Q: What is the target?

A: It is translation initiation factor IF-1 from Myxococcota, a small protein that helps bacterial ribosomes begin protein synthesis.

Q: The target sequence is: MARRSPRGRKKKFERNFEQEDKRDDHIKLNGVVSQVYAGGQFEVTTESGAAVRAQLCGRMRKFRIRVILGDRVTVALSPYDLTHGMIVFRDK
The starting design, a 65-residue minibinder, is: SNEEILSEIRLLRALITALASQIIEAERSGNGRYSRRRLARLRRILRFLIRRYRRARRRLARAAQ

Backbone model:
Amino acid sequence: MARRSPRGRKKKFERNFEQEDKRDDHIKLNGVVSQVYAGGQFEVTTESGAAVRAQLCGRMRKFRIRVILGDRVTVALSPYDLTHGMIVFRDK
Amino acid sequence: SNEEILSEIRLLRALITALASQIIEAERSGNGRYSRRRLARLRRILRFLIRRYRRARRRLARAAQ
């Protein structure tokens, strides 16, 4: 083959994007960062007053998006794991 | 502890409310077979959360006795 095509690598790369899209059955909650912990951990307080522990999702970490106290964010939670959420969006 | 149970109840109420809204939005914009299967899954998850919410409330009531 005149060109060396890493087809396996491209296929894996596309699967990673599809996995992010397929998490749309996670429940999204809007809230405000109410505490910042060590190790990239946050507390997010929802509009209803519920607090949830969260960290930045992989995409936000990859693009080095920073989140600070008082930021408005969207947290995605699995209904089967209420102890950890992922911050997926920062409202700017 | 009672505070842990209360925190769980508050979070479950927030999740139930948010999921119900997402189901309504998906019903309005849903197209085709894939959307129907996703809606069925979301409705099952909603029932699961409601049952978990009711269980947490019973746990709180017993702890308060």
Where does it sit on the target?

A: Every structure and outcome here is a computational prediction, not a measurement. The binder covers a hydrophobic patch formed by the target's strand residues Ile27, Leu29, Ala50, Val52 and Leu77 and its loop residues Pro79, Tyr80 and Leu82. The acidic Asp24 and Asp25 lie at the edge. Binder helix 1 rests mainly on the strands, while helix 2 meets the loop and the acidic edge.

Q: Is the first change, R10L, predicted to strengthen or weaken binding?

A: Neither; predicted binding stays about the same, and the starting design remains the parent sequence, against which the next step is judged. The binder's Arg10, in helix 1, rests against target Ala50, and leucine does likewise. That contact apparently needs no charge.

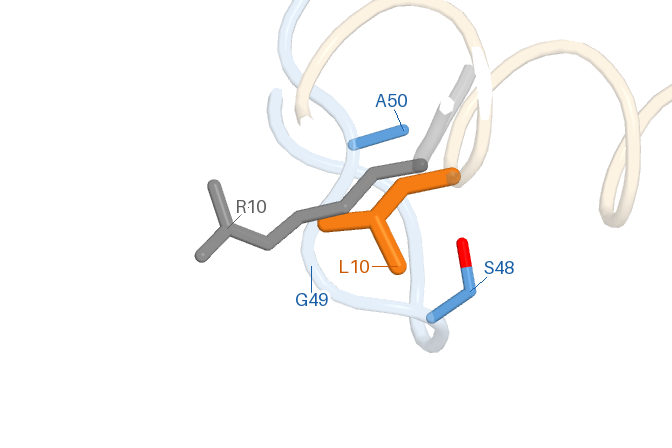
R10L is shown with the old side chain in gray, the new one in orange, and target Ser48, Gly49 and Ala50 in blue. Here and below, any dashes link polar atoms that lie close in one sampled model; the description keeps to bonds found in a majority of the models.

Q: Give me a call on L11H, A18T, F48M and L49V together: keep, cut, or indifferent?

A: Cut; predicted binding worsens greatly. In the parent sequence, Leu11 touches target Ala50, Val52 and Leu82, Ala18 grazes a target strand, and Phe48 and Leu49 meet target Tyr80 and Pro79, respectively. The variant cannot be placed reliably. A polar histidine may suit the hydrophobic patch poorly, but no single change can be blamed.

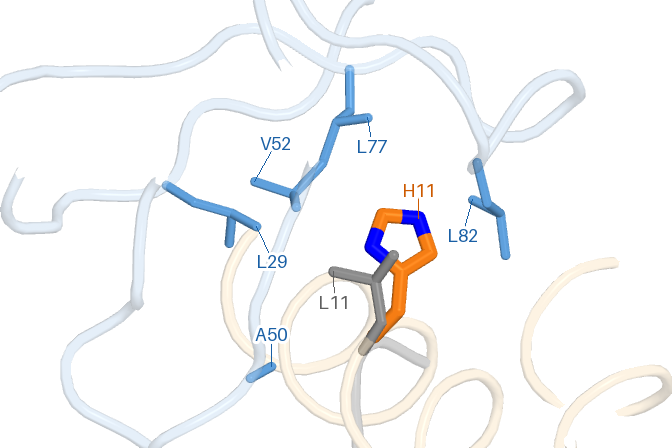
L11H is overlaid on the parent's pose near target Leu29, Ala50, Val52, Leu77 and Leu82.

Q: What is the net effect of F48I alone?

A: A net loss in predicted binding, so it is dropped. Isoleucine at this helix 2 position still touches target Tyr80. A flat aromatic ring plausibly fits against that tyrosine better than a shorter, branched side chain.

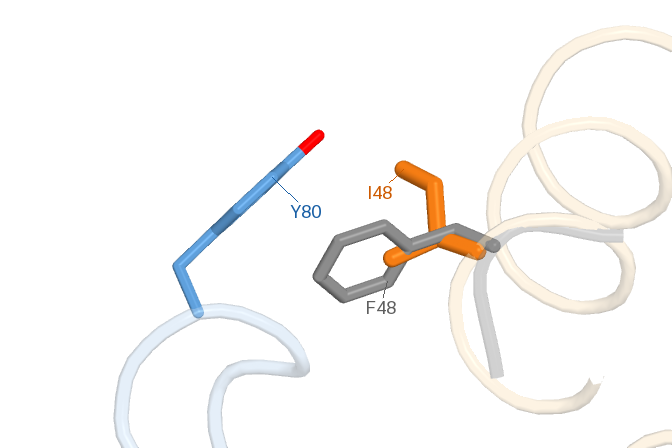
F48I is shown beside target Tyr80, with the old binder overlaid on the new pose.

Q: Would you rate L42Y positive, negative, or null for affinity?

A: Null, by the prediction, so Leu42 stays. This helix 2 leucine has no stable contact with the target. Tyrosine reaches target Asp24 and hydrogen-bonds to its backbone, while binder Leu11 picks up target Leu77. The added contacts bring no evident benefit.

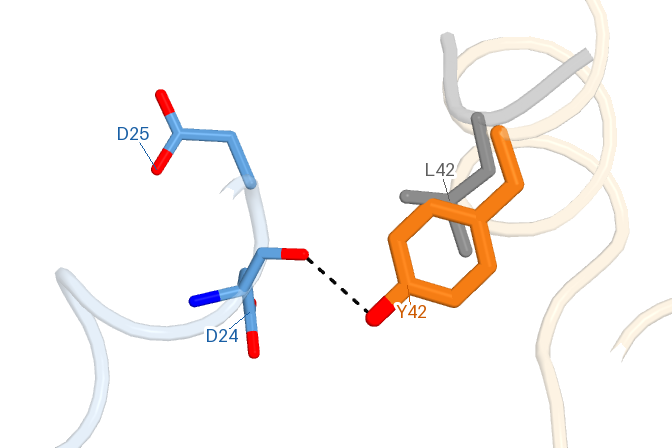
L42Y is shown beside target Asp24 and Asp25.

Q: Is F48W predicted to strengthen or weaken binding?

A: Predicted to weaken it, so Phe48 stays. Tryptophan lies against target Pro79 instead of Tyr80, and binder Leu11 loses target Val52. Together with the isoleucine result, this suggests that ring size matters here as well as aromatic character.

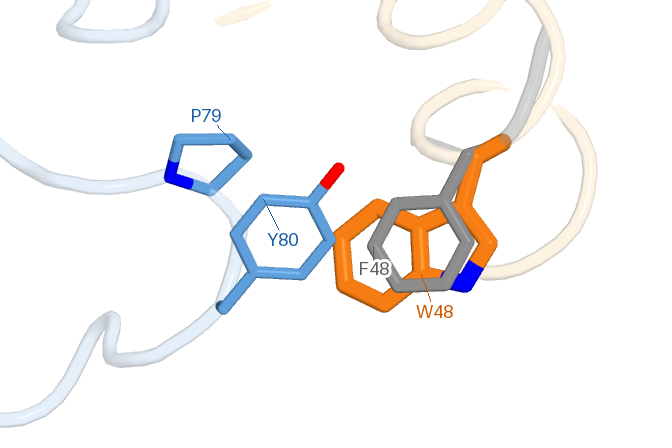
F48W is shown with target Pro79 and Tyr80.

Q: What is the call on A18G: keep, cut, or indifferent?

A: Cut; modelled binding falls sharply. The binder's Ala18 only brushes target Ile27, Lys28 and Leu29. Glycine holds no steady contact, and binder Leu11 loses target Val52. These small losses hardly explain the drop; glycine's flexibility may also destabilize helix 1.

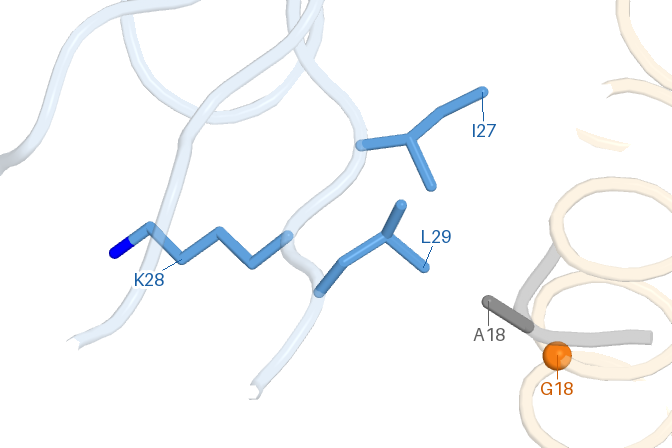
A18G is shown with target Ile27, Lys28 and Leu29.

Q: What is the net effect when the parent sequence takes L42E?

A: A large net loss in predicted binding, and it is discarded. Although binder Leu42 has no steady target partner, glutamate leaves the binder without a dependable pose. Since neutral tyrosine is tolerated, repulsion from the target's nearby Asp24 and Asp25 is a reasonable inference.

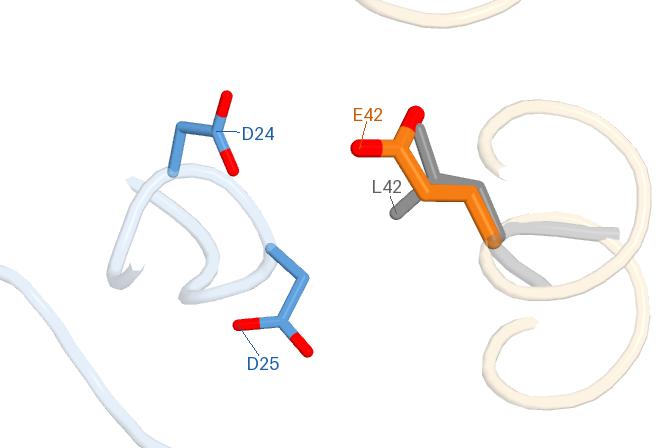
L42E is overlaid on the parent's pose near target Asp24 and Asp25.

Q: How does L12D rate for affinity: positive, negative, or null?

A: Most likely null, as computed, and it is not carried forward. Leu12 in helix 1 touches target Leu82, whereas aspartate finds no lasting partner. Binder Leu11 loses target Val52 and Leu82, and binder Phe48 loses target Tyr80. Meanwhile, binder Gln22 and Arg38 gain hydrogen bonds to the backbones of target His26 and Asp24, respectively, which may compensate.

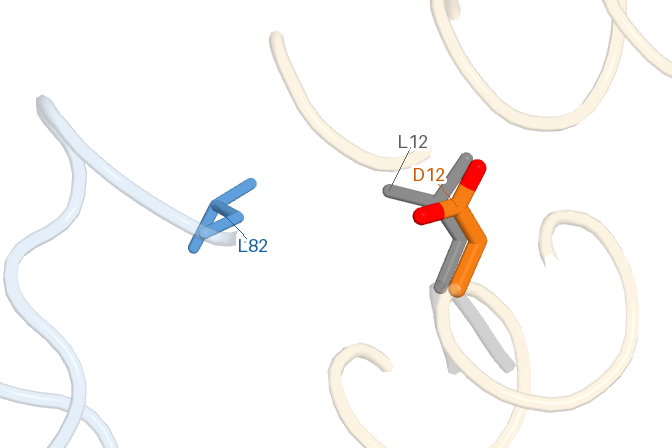
L12D is shown beside target Leu82.

Q: Are L11A, L15Y, L42Q and F48K together predicted to strengthen or weaken binding?

A: Predicted to weaken it severely, so none is kept. The binder's Leu15 normally nestles among target Ile27, Leu29, Leu77 and Leu82, and the variant has no convincing placement. Enlarging that residue, shortening Leu11 and removing the Phe48 ring could each disturb hydrophobic packing, but this step cannot separate the four changes.

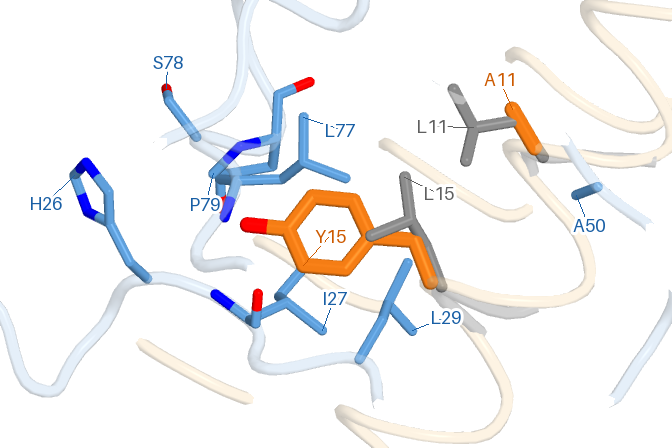
L11A and L15Y are overlaid on the parent's pose near target residues including Ile27, Leu29, Ala50 and Leu77.

Q: Give me a call on S7N: keep, cut, or indifferent?

A: Keep; predicted binding improves, and this becomes the parent sequence. Ser7 in helix 1 has no consistent target contact. Asparagine lies against target Ala51 and hydrogen-bonds to its backbone, probably because the longer amide side chain can reach the strand. Binder Arg10 also gains a backbone hydrogen bond to target Ser48. The gain comes even though binder Leu11 loses target Val52 and binder Arg41 loses its salt bridge to target Asp25.

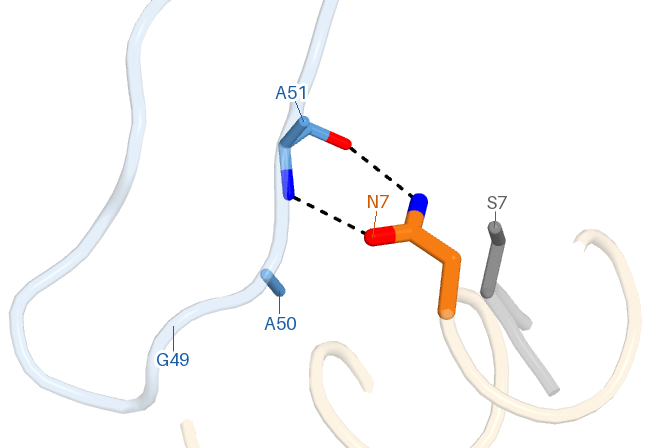
S7N is shown with target Gly49, Ala50 and Ala51.

Q: With Asn7 in place, what is the net effect of R10L?

A: No net effect on predicted binding, so Arg10 stays. Leucine preserves both the contact with target Ala50 and the backbone hydrogen bond to target Ser48, and binder Asn7 now touches Ala50 too. Again, the charge seems dispensable.

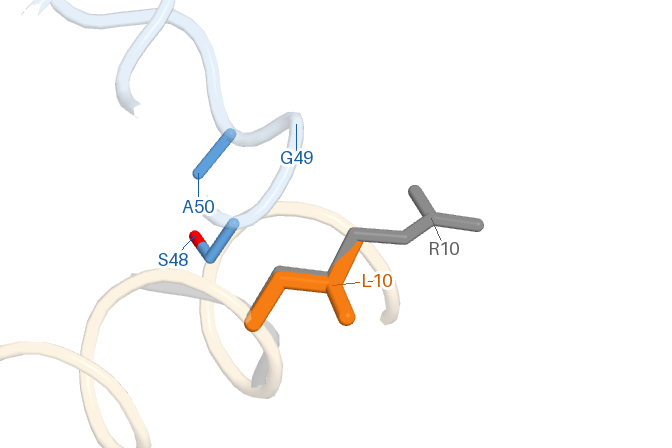
R10L is shown with target Ser48, Gly49 and Ala50.

Q: Would you rate L15P positive, negative, or null for affinity?

A: Strongly negative in the prediction, so it is rejected. Binder Leu15 sits against target Ile27, Leu29 and Leu77, and with proline no reliable pose emerges. Proline lacks the backbone NH that a helix uses for hydrogen bonding, so it probably distorts helix 1 besides removing leucine's packing.

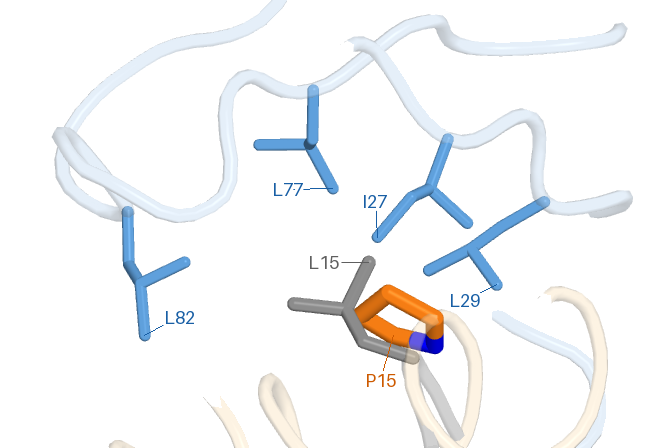
L15P is overlaid on the parent's pose near target Ile27, Leu29, Leu77 and Leu82.

Q: Is the variant with L11F, L19E, L49V and R52K predicted to strengthen or weaken binding?

A: Predicted to weaken it greatly, so the parent sequence stands. There, binder Leu11, Leu19 and Leu49 meet target Ala50, Ile27 and Pro79, respectively. Binder Arg52 touches target Leu82 and hydrogen-bonds to the Pro79 backbone. The variant's placement is uncertain. Crowding at position 11 or a charge beside target Ile27 could contribute, though neither is tested alone.

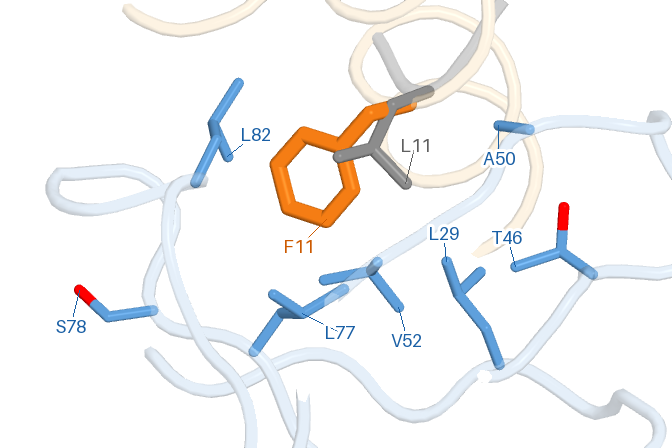
L11F is overlaid on the parent's pose near target residues including Leu29, Ala50, Val52 and Leu82.

Q: And L15F: keep, cut, or indifferent?

A: Cut; predicted binding is far worse. Phenylalanine retains target Ile27 and Leu77 and adds Ser78, Pro79 and Leu82, but gives up Leu29. Binder Arg52 also loses target Leu82. The ring touches more of the target, yet appears to fit this patch less well than leucine.

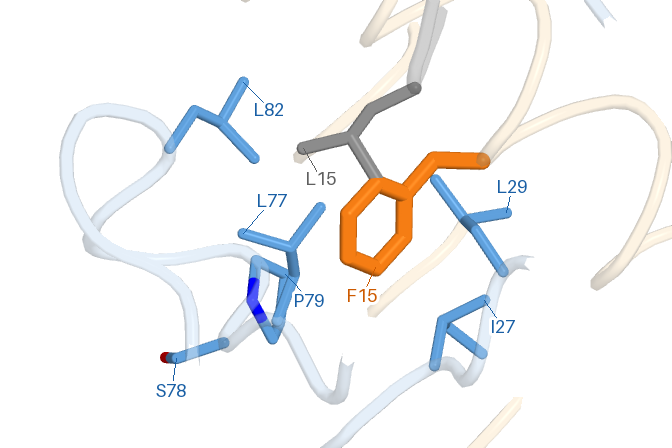
L15F is shown with target Ile27, Leu29, Leu77, Ser78, Pro79 and Leu82.

Q: What is the net effect of combining L15G, I45K, F48M and L49I?

A: A large net loss in modelled binding, so all are dropped. Glycine removes the binder's Leu15 side chain from the target strands. The other changes alter helix 2, where Ile45, Phe48 and Leu49 all touch target Pro79, with Ile45 also reaching target Asp25 and Phe48 target Tyr80. No trustworthy pose results, perhaps because both helices are disturbed at once.

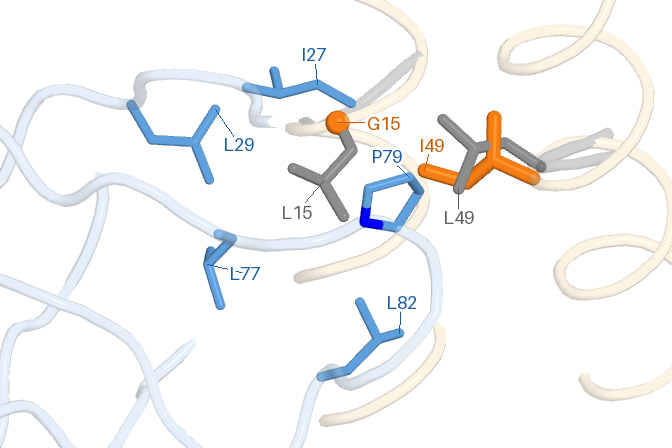
L15G and L49I are overlaid on the parent's pose near target Ile27, Leu29, Leu77, Pro79 and Leu82.

Q: How do I9V, A14G, L42K and F48Y together rate for affinity: positive, negative, or null?

A: Positive, as predicted, and all four enter the parent sequence. Binder position 9 has no steady target contact before or after. Ala14 rests on target Leu29, whereas Gly14 only skims Leu29 and Ser48. Lys42, like the leucine it replaces, just grazes target Asp24. Tyr48 keeps target Tyr80 but loses Pro79.

Elsewhere, binder Asn7 gains target Ala50, binder Arg10 gains target Gly49, and binder Arg41 recovers its salt bridge to target Asp25. Lysine may suit the acidic edge, and tyrosine preserves a ring of phenylalanine's size, but no one change can take the credit.

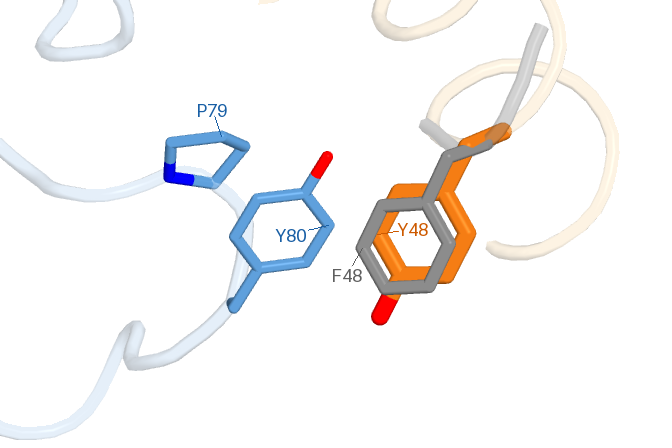
F48Y is shown with target Pro79 and Tyr80.

Q: Which design is best overall?

A: The one carrying S7N, I9V, A14G, L42K and F48Y. Its predicted binding is far better than the starting design's, and its interface is modelled with confidence.

Its sequence is: SNEEILNEVRLLRGLITALASQIIEAERSGNGRYSRRRLARKRRILRYLIRRYRRARRRLARAAQ

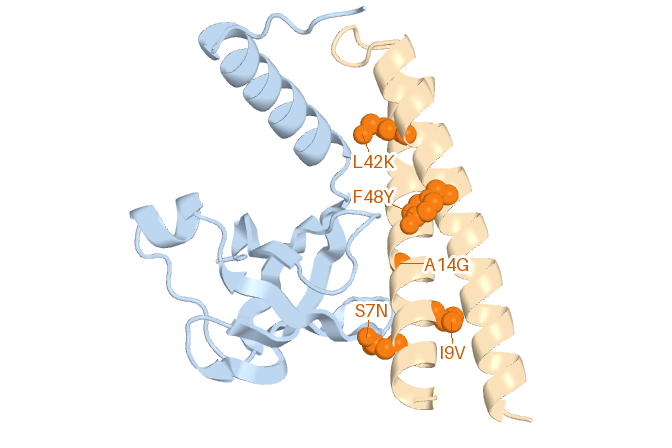
The whole final complex is shown with the target in pale blue, the binder in pale orange, and side chains that differ from the start as orange spheres.

Q: What does this target want from a binder?

A: The predictions favor a closely fitted hydrophobic center with polar contacts around it. On helix 1, that means Leu15 against target Ile27, Leu29 and Leu77, flanked by binder Leu11 and Leu19, with alanine preferred to glycine at 18. Asparagine at 7 reaches the backbone of target Ala51, and in the final model binder Arg10 and Arg13 hydrogen-bond to target Ser48. Positions 10 and 12 tolerate the changes tried.

On helix 2, the favored designs keep aliphatic Ile45 and Leu49 on target Pro79, phenylalanine or tyrosine at 48 against target Tyr80, and Arg52 on target Leu82. Positive side chains face the acidic edge, where binder Arg38 pairs with target Asp24, and binder Arg41 with target Asp21 and Asp25.

The predictions argue against proline or phenylalanine at binder position 15, glycine at 18, glutamate at 42, and isoleucine or tryptophan at 48. They also disfavor replacing several central hydrophobic residues at once, and they appear to reward a side chain's fit more than its number of contacts.